The surface covered by the binder was a largely helical face of an HPt domain-containing protein from Hyphomonadaceae, where nonpolar side chains lay among acidic and other polar groups.

Target sequence: MTETFALLDREHLKAMTGGDNDLAVEVIEIFRHQAEIWSRMLDPHAEASQWADAAHTLKGASLGIGAILLASKCEKAEKAGRSETPPSVTAAAVMISDIKDALGETLEEVAQVLYEFTSSPPRRAS

Starting minibinder, 81 residues: SSALEEDEERERELKRELRAAIRRNIFLIGMLELMLKGPEEIDEEALRRIIREIGDATEEIIELIIELVEVRRRIARMRAA

Backbone model:
Amino acid sequence: MTETFALLDREHLKAMTGGDNDLAVEVIEIFRHQAEIWSRMLDPHAEASQWADAAHTLKGASLGIGAILLASKCEKAEKAGRSETPPSVTAAAVMISDIKDALGETLEEVAQVLYEFTSSPPRRAS
Amino acid sequence: SSALEEDEERERELKRELRAAIRRNIFLIGMLELMLKGPEEIDEEALRRIIREIGDATEEIIELIIELVEVRRRIARMRAA
Repeated sequence: MTETFALLDREHLKAMTGGDNDLAVEVIEIFRHQAEIWSRMLDPHAEASQWADAAHTLKGASLGIGAILLASKCEKAEKAGRSETPPSVTAAAVMISDIKDALGETLEEVAQVLYEFTSSPPRRAS
Repeated sequence: SSALEEDEERERELKRELRAAIRRNIFLIGMLELMLKGPEEIDEEALRRIIREIGDATEEIIELIIELVEVRRRIARMRAA
């Protein structure tokens, strides 16, 4: 309800798919697979460089599908982890929890959008 | 128009490049998964390298997607005009 960023840029997804549902499925599946892996690598007890690298990569994957909110959470964590004074484990845990919460919401929204793409005829692109 | 034809050609090219980049990303992720299945002998240096390689490959995918979206939006505007 009180979101600073939209969860998902649906116009970006629409433009990316452009009536090419196979490509959309491929891109969404790589995002989902990466998200599962990077969730495991987002460990606040690991070296800050490791979870910052994971956040950076998840940010990229998020931007690819238009997951703007998740990308913003990833960017915040990445910047913090790469700073001269990396955050405490507790502060890192909070930022990583924010990423994982946004990820869960994003995955639900992406699944709904994919269902809509594959269940409805594409709109005419005129 | 020749601008529309150029963008339509670029769109096809970008789709080919994007699919190739996705295949490379899938391969790298598969390598990481194999490494994680046997954590006892994971070389930390190798792990950092593969994570970096996946990050670089993901950036390539992002750049291609952004350009593809931009090209498709241009095509849509030209067709609506």

All structures and binding outcomes were computer predictions from a modelled interface, and none was measured. The binder's first helix ran from target Asp20 past Ile30 to Met41, and its second returned from target Trp38 across Gly60 to Met16. Each candidate was made from, and compared with, the best design so far, called the incumbent.

The first candidate had leucine in place of Ile29, scored above the starting design and became the incumbent. Both side chains lay against target Ile30, His33, Gln34 and Ile37, so the contacts alone did not explain the gain.

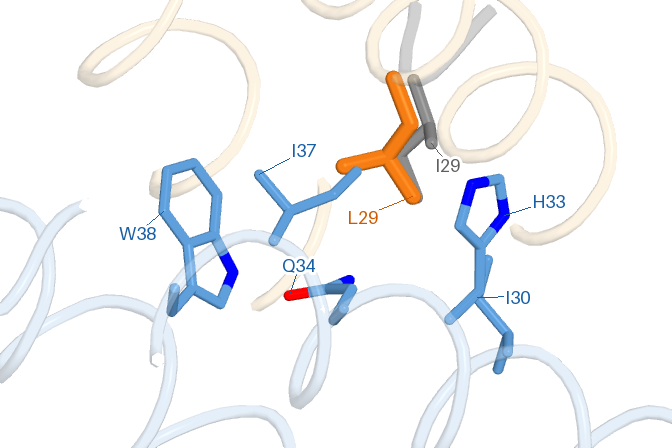
Leucine (orange) in place of Ile29 (gray), with target residues including Ile30, His33, Gln34 and Ile37 in blue. Only one of the repeated predictions is pictured each time, with dashes for its possible hydrogen bonds; the text follows the consensus of the predictions, so the two can differ.

Histidine in place of Ile22 greatly reduced predicted binding. Isoleucine had rested on target Glu26 and Val27, whereas the candidate could not be placed reliably. A polar ring probably suited this partly nonpolar site poorly.

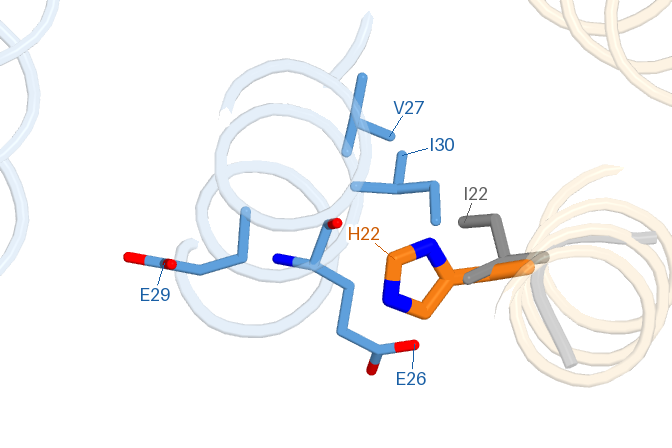
Histidine in place of Ile22, overlaid on the earlier pose near target Glu26, Val27 and Ile30.

With glycine in place of Ile26 and isoleucine in place of Leu29, the design scored below the incumbent. Binder position 26 grazed target Ile30 either way, but positions 25 and 29 lost that partner, and 29 also left Ile37. Binder Ile22 and Leu32 took up these contacts, apparently without compensating; glycine may also have loosened the helix.

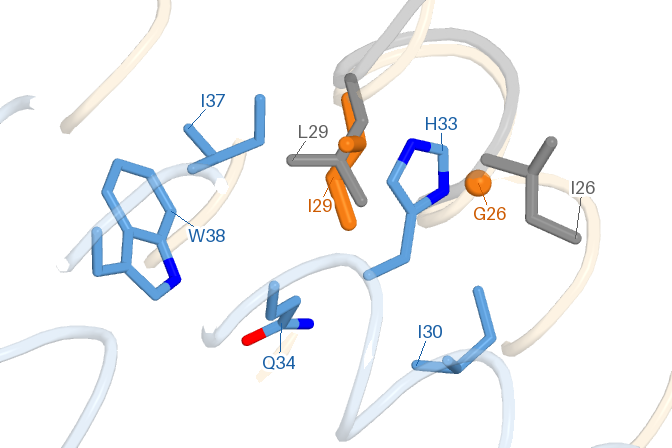
Glycine in place of Ile26 and isoleucine in place of Leu29, near target Ile30, Gln34 and Ile37.

Serine in place of Arg19, with tyrosine in place of Leu29, was expected to hurt severely. Arginine had formed salt bridges to target Asp20 and Glu26, and no dependable pose remained. Lost charge pairing or crowding by tyrosine could have been responsible.

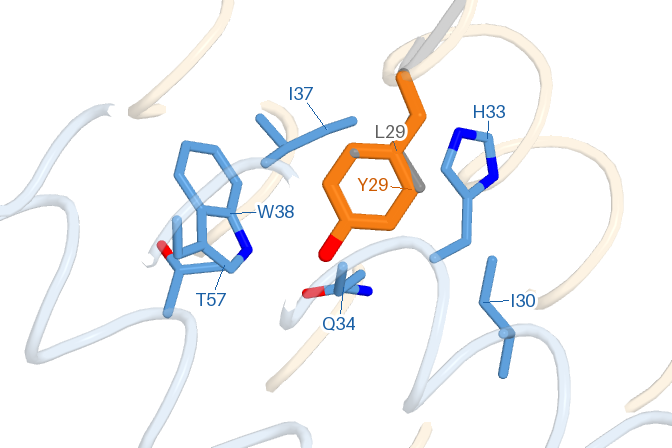
Tyrosine in place of Leu29, overlaid on the earlier pose near target Gln34, Ile37 and Trp38.

Glutamine in place of Lys15 and tyrosine in place of Arg72 improved predicted binding, and both were kept. Glutamine gave up a salt bridge to target Asp20 but stayed against Leu23. Tyrosine lay on target Met16 and Gly19, where arginine had hydrogen-bonded to the nearby backbone. Better packing may have outweighed the polar losses.

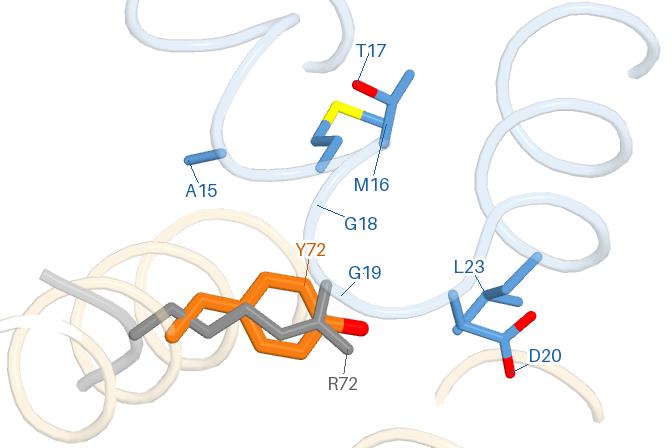
Tyrosine in place of Arg72, beside target Met16, Thr17 and Gly19.

Asparagine in place of Thr58, with alanine in place of Glu59, left predicted binding essentially unchanged, and neither was adopted. Asparagine preserved the hydrogen bond to target Gln34 and added one to the Thr57 backbone, while alanine lost glutamate's bond to His56. The effects were perhaps small or offsetting.

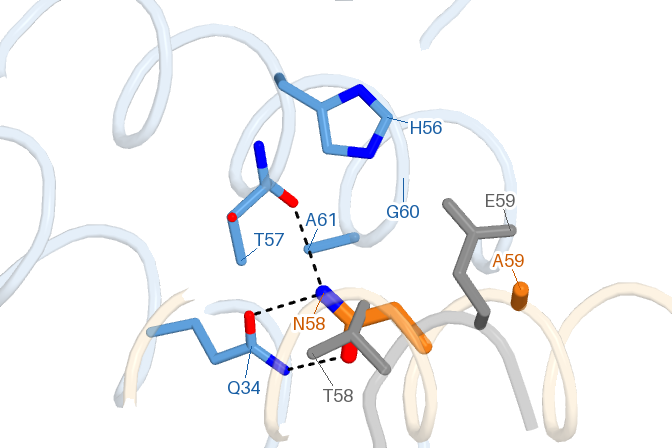
Asparagine in place of Thr58 and alanine in place of Glu59, near target Gln34, His56 and Thr57.

A candidate with asparagine in place of Leu18 and alanine in place of Tyr72 scored far below the incumbent. Leucine had covered target Leu23, and tyrosine Met16 and Gly19. The pose became uncertain, plausibly because both helices lost nonpolar surface at the same end.

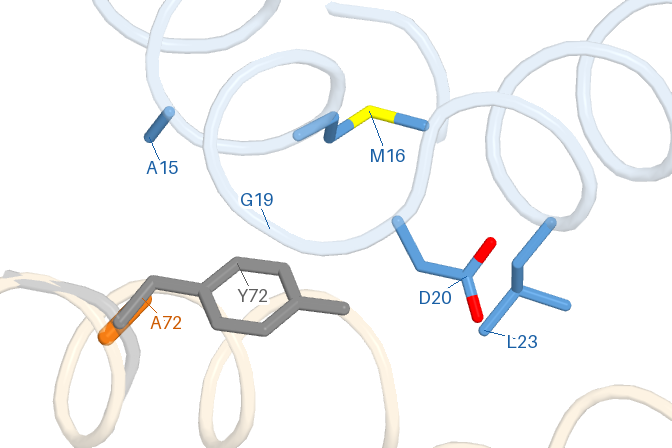
Alanine in place of Tyr72, overlaid on the earlier pose near target Met16 and Gly19.

Lysine in place of Val69 sharply reduced predicted binding. Valine had only brushed target His12, Ala15 and Met16, yet the candidate had no reliable pose. A long, charged side chain may have been hard to accommodate there.

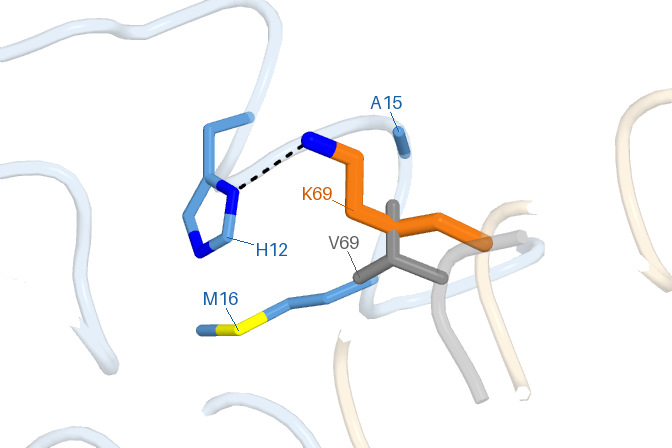
Lysine in place of Val69, beside target His12, Ala15 and Met16.

Asparagine in place of Thr58, now with valine in place of Ile62, scored above the incumbent, and the pair was carried forward. Asparagine again bonded to target Gln34 and the Thr57 backbone, while valine met Leu63 instead of Gly60. The smaller side chain may have let the helix settle better, although valine was never tried alone.

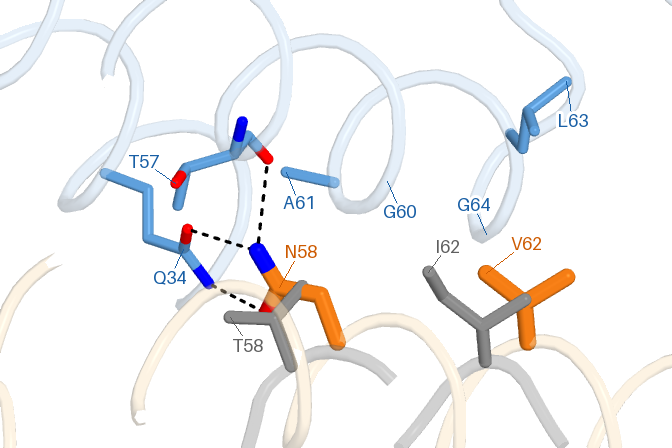
Asparagine in place of Thr58 and valine in place of Ile62, near target Gln34, Thr57 and Leu63.

Histidine in place of Leu29 was expected to hurt. It hydrogen-bonded to target Trp38 and reached His33 and Ile37, but lost leucine's contact with Ile30. The new bond probably did not repay the cost of burying a polar ring.

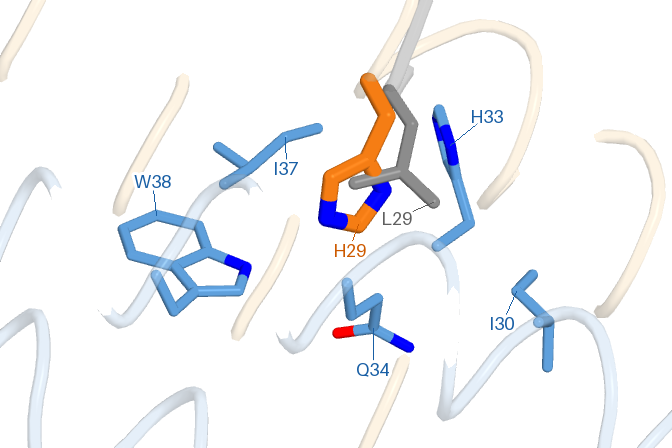
Histidine in place of Leu29, among target Ile30, His33, Gln34, Ile37 and Trp38.

Restoring lysine in place of Gln15 and arginine in place of Tyr72 greatly reduced predicted binding. The salt bridge to target Asp20 returned, and arginine bonded to the backbone of Ala15 and Met16. However, these positions no longer touched target Leu23 and Gly19, and binder Glu59 lost its bond to target His56. Packing again seemed the more valuable.

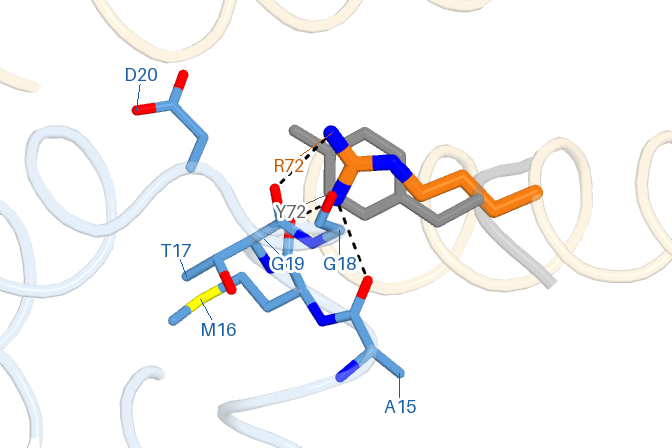
Arginine in place of Tyr72, beside target Ala15, Met16 and Gly18.

Alanine in place of Gly55 was expected to help and was retained. Glycine had scarcely reached target His56 and Thr57, whereas the added methyl group sat against Thr57. That contact and alanine's preference for helices could explain the gain, which came despite binder Glu59 losing its bond to target His56.

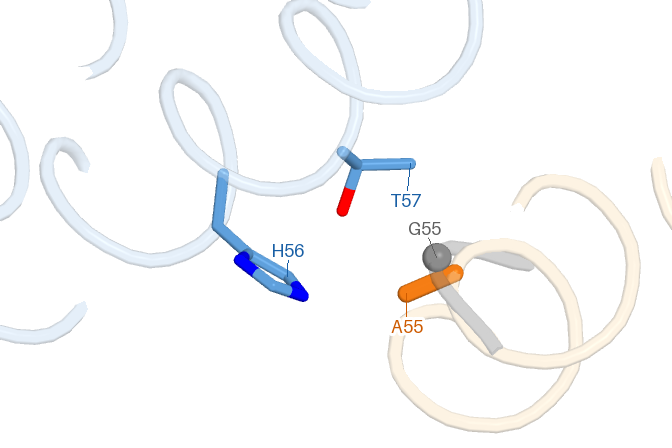
Alanine in place of Gly55, beside target His56 and Thr57.

With aspartate in place of Arg19 and arginine in place of Glu33, the candidate scored far below the incumbent. No trustworthy pose emerged. Aspartate was probably repelled by target Asp20 and Glu26, the former salt-bridge partners, while the other mutation removed the glutamate that had bonded to target His33.

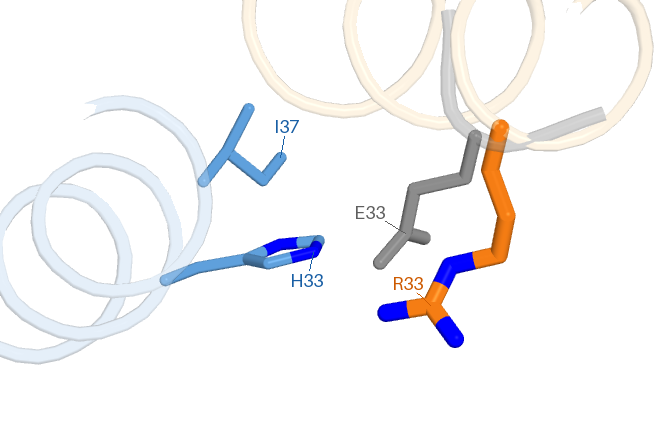
Arginine in place of Glu33, overlaid on the earlier pose near target His33 and Ile37.

Tyrosine in place of Leu68 and lysine in place of Arg73 reduced predicted binding. Like leucine, tyrosine only skimmed the target, and lysine lost arginine's contact with Ala15. Binder Gln15 and Tyr72 also left target Leu23 and Met16, respectively, and gains elsewhere apparently fell short of replacing them.

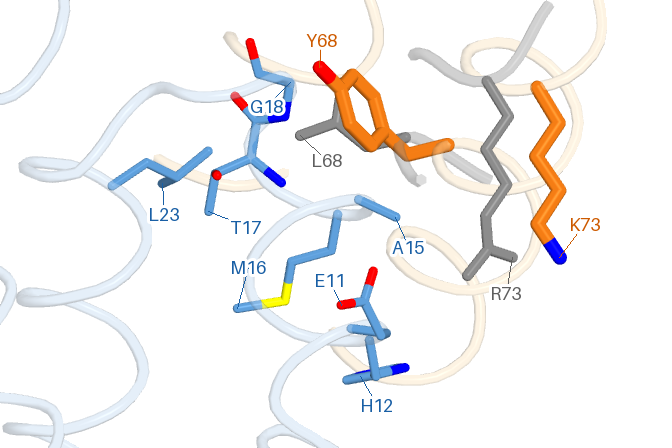
Tyrosine in place of Leu68 and lysine in place of Arg73, near target Ala15, Met16 and Leu23.

Alanine in place of Glu59, on its own, scored about level with the incumbent and was not kept. Neither residue held a persistent target contact, suggesting that the glutamate was dispensable by this stage.

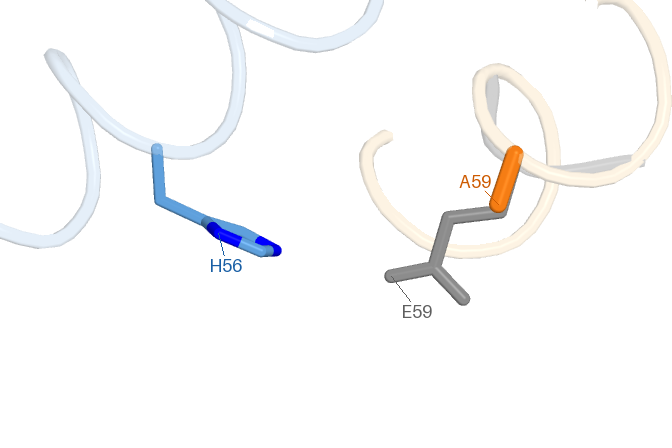
Alanine in place of Glu59, near target His56.

Histidine in place of Arg19, with phenylalanine in place of Asn58, was expected to hurt greatly. The salt bridges to target Asp20 and Glu26 vanished, as did the hydrogen bonds to Gln34 and Thr57. Phenylalanine reached target Val27, Ile30 and Phe31, but the binder shifted and its Gln15 and Leu18 left target Leu23. The new packing apparently could not offset these losses.

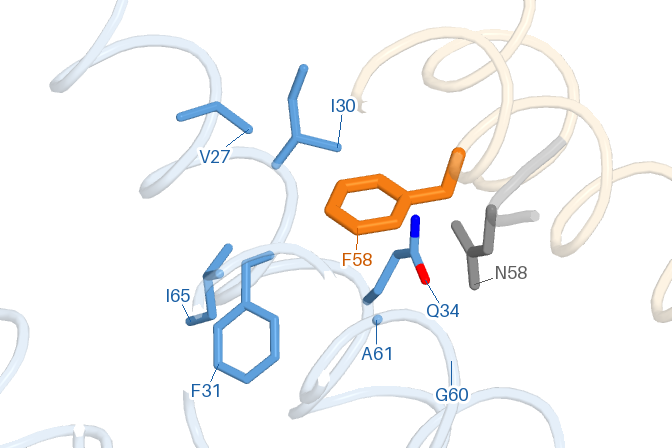
Phenylalanine in place of Asn58, among target Val27, Ile30, Phe31 and Gln34.

Phenylalanine in place of Ile54 and tyrosine in place of Ile65 reduced predicted binding steeply. The first isoleucine had lain on target Trp38 and Thr57, the second on Met16, Val27 and Gly64. The candidate could not be positioned with confidence, perhaps because one or both rings were too bulky.

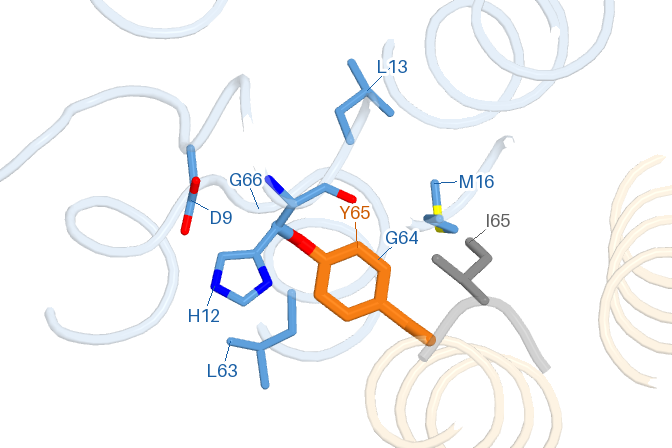
Tyrosine in place of Ile65, near target Met16, Leu63 and Gly64.

Methionine in place of Leu36 made no appreciable difference to predicted binding, so the incumbent stood. It reached target Met41 where leucine had no lasting contact, but this peripheral addition seemed to be worth little.

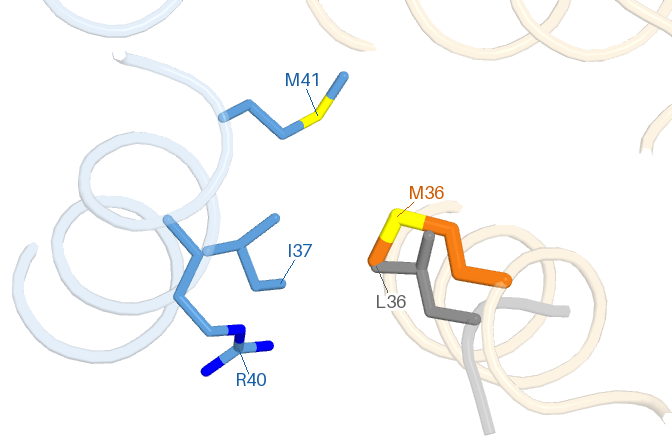
Methionine in place of Leu36, beside target Ile37, Arg40 and Met41.

Leucine in place of Ile22 improved predicted binding and was adopted. Isoleucine by then only grazed target Leu23, Glu26 and Val27, whereas leucine settled onto Val27 and Ile30. Branching farther from the backbone probably filled the site better, although binder Asn25 and Leu29 lost contact with target Ile30.

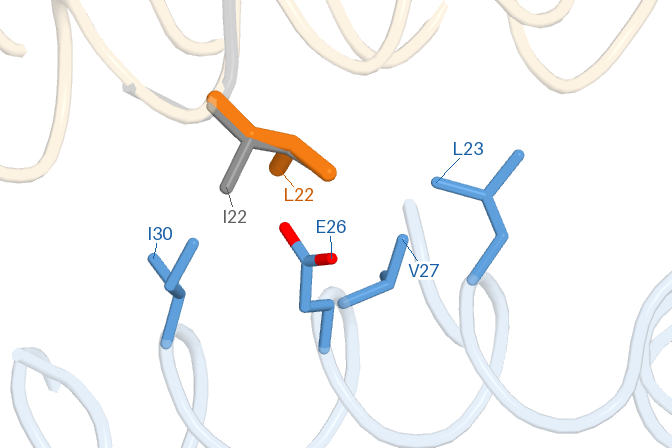
Leucine in place of Ile22, among target Leu23, Glu26, Val27 and Ile30.

This last candidate was the best overall, scoring far above the starting design with a confidently predicted interface. Its retained mutations gave Gln15, Leu22, Leu29, Ala55, Asn58, Val62 and Tyr72.

Final sequence: SSALEEDEERERELQRELRAALRRNIFLLGMLELMLKGPEEIDEEALRRIIREIADANEEIVELIIELVEVYRRIARMRAA

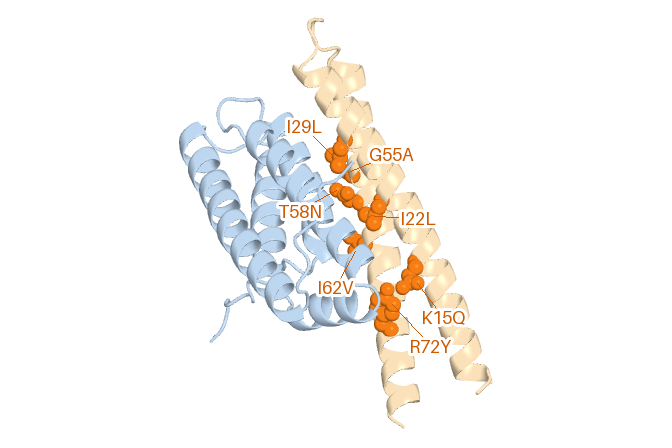
The final complex, with the target pale blue, the binder pale orange and side chains that differ from the start as orange spheres.

The predictions favored closely fitted aliphatic side chains along both binder helices. On the first, leucines at 18, 22 and 29 covered the target from Leu23 through Val27 and Ile30 to Ile37. On the second, Ile54, Ala55, Val62, Ile65 and Val69 followed the target from Trp38 and Thr57 past Leu63 to Met16 and Ala15. The favored polar contacts joined binder Arg19 to target Asp20, binder Glu33 to target His33, and binder Asn58 to target Gln34 and Thr57, although none was tested singly. At one end, binder Gln15 and Tyr72 together were preferred to lysine and arginine, while positions 36 and 59 were indifferent to the single mutations tried.

The predictions argued against histidine at binder position 22 or 29 and lysine at 69. From paired mutations, and so less certainly, they also disfavored removing Arg19, stripping nonpolar surface from 18 and 72, or putting large aromatic rings at 29, 54, 58 or 65. An extra hydrogen bond or salt bridge did not by itself ensure better predicted binding.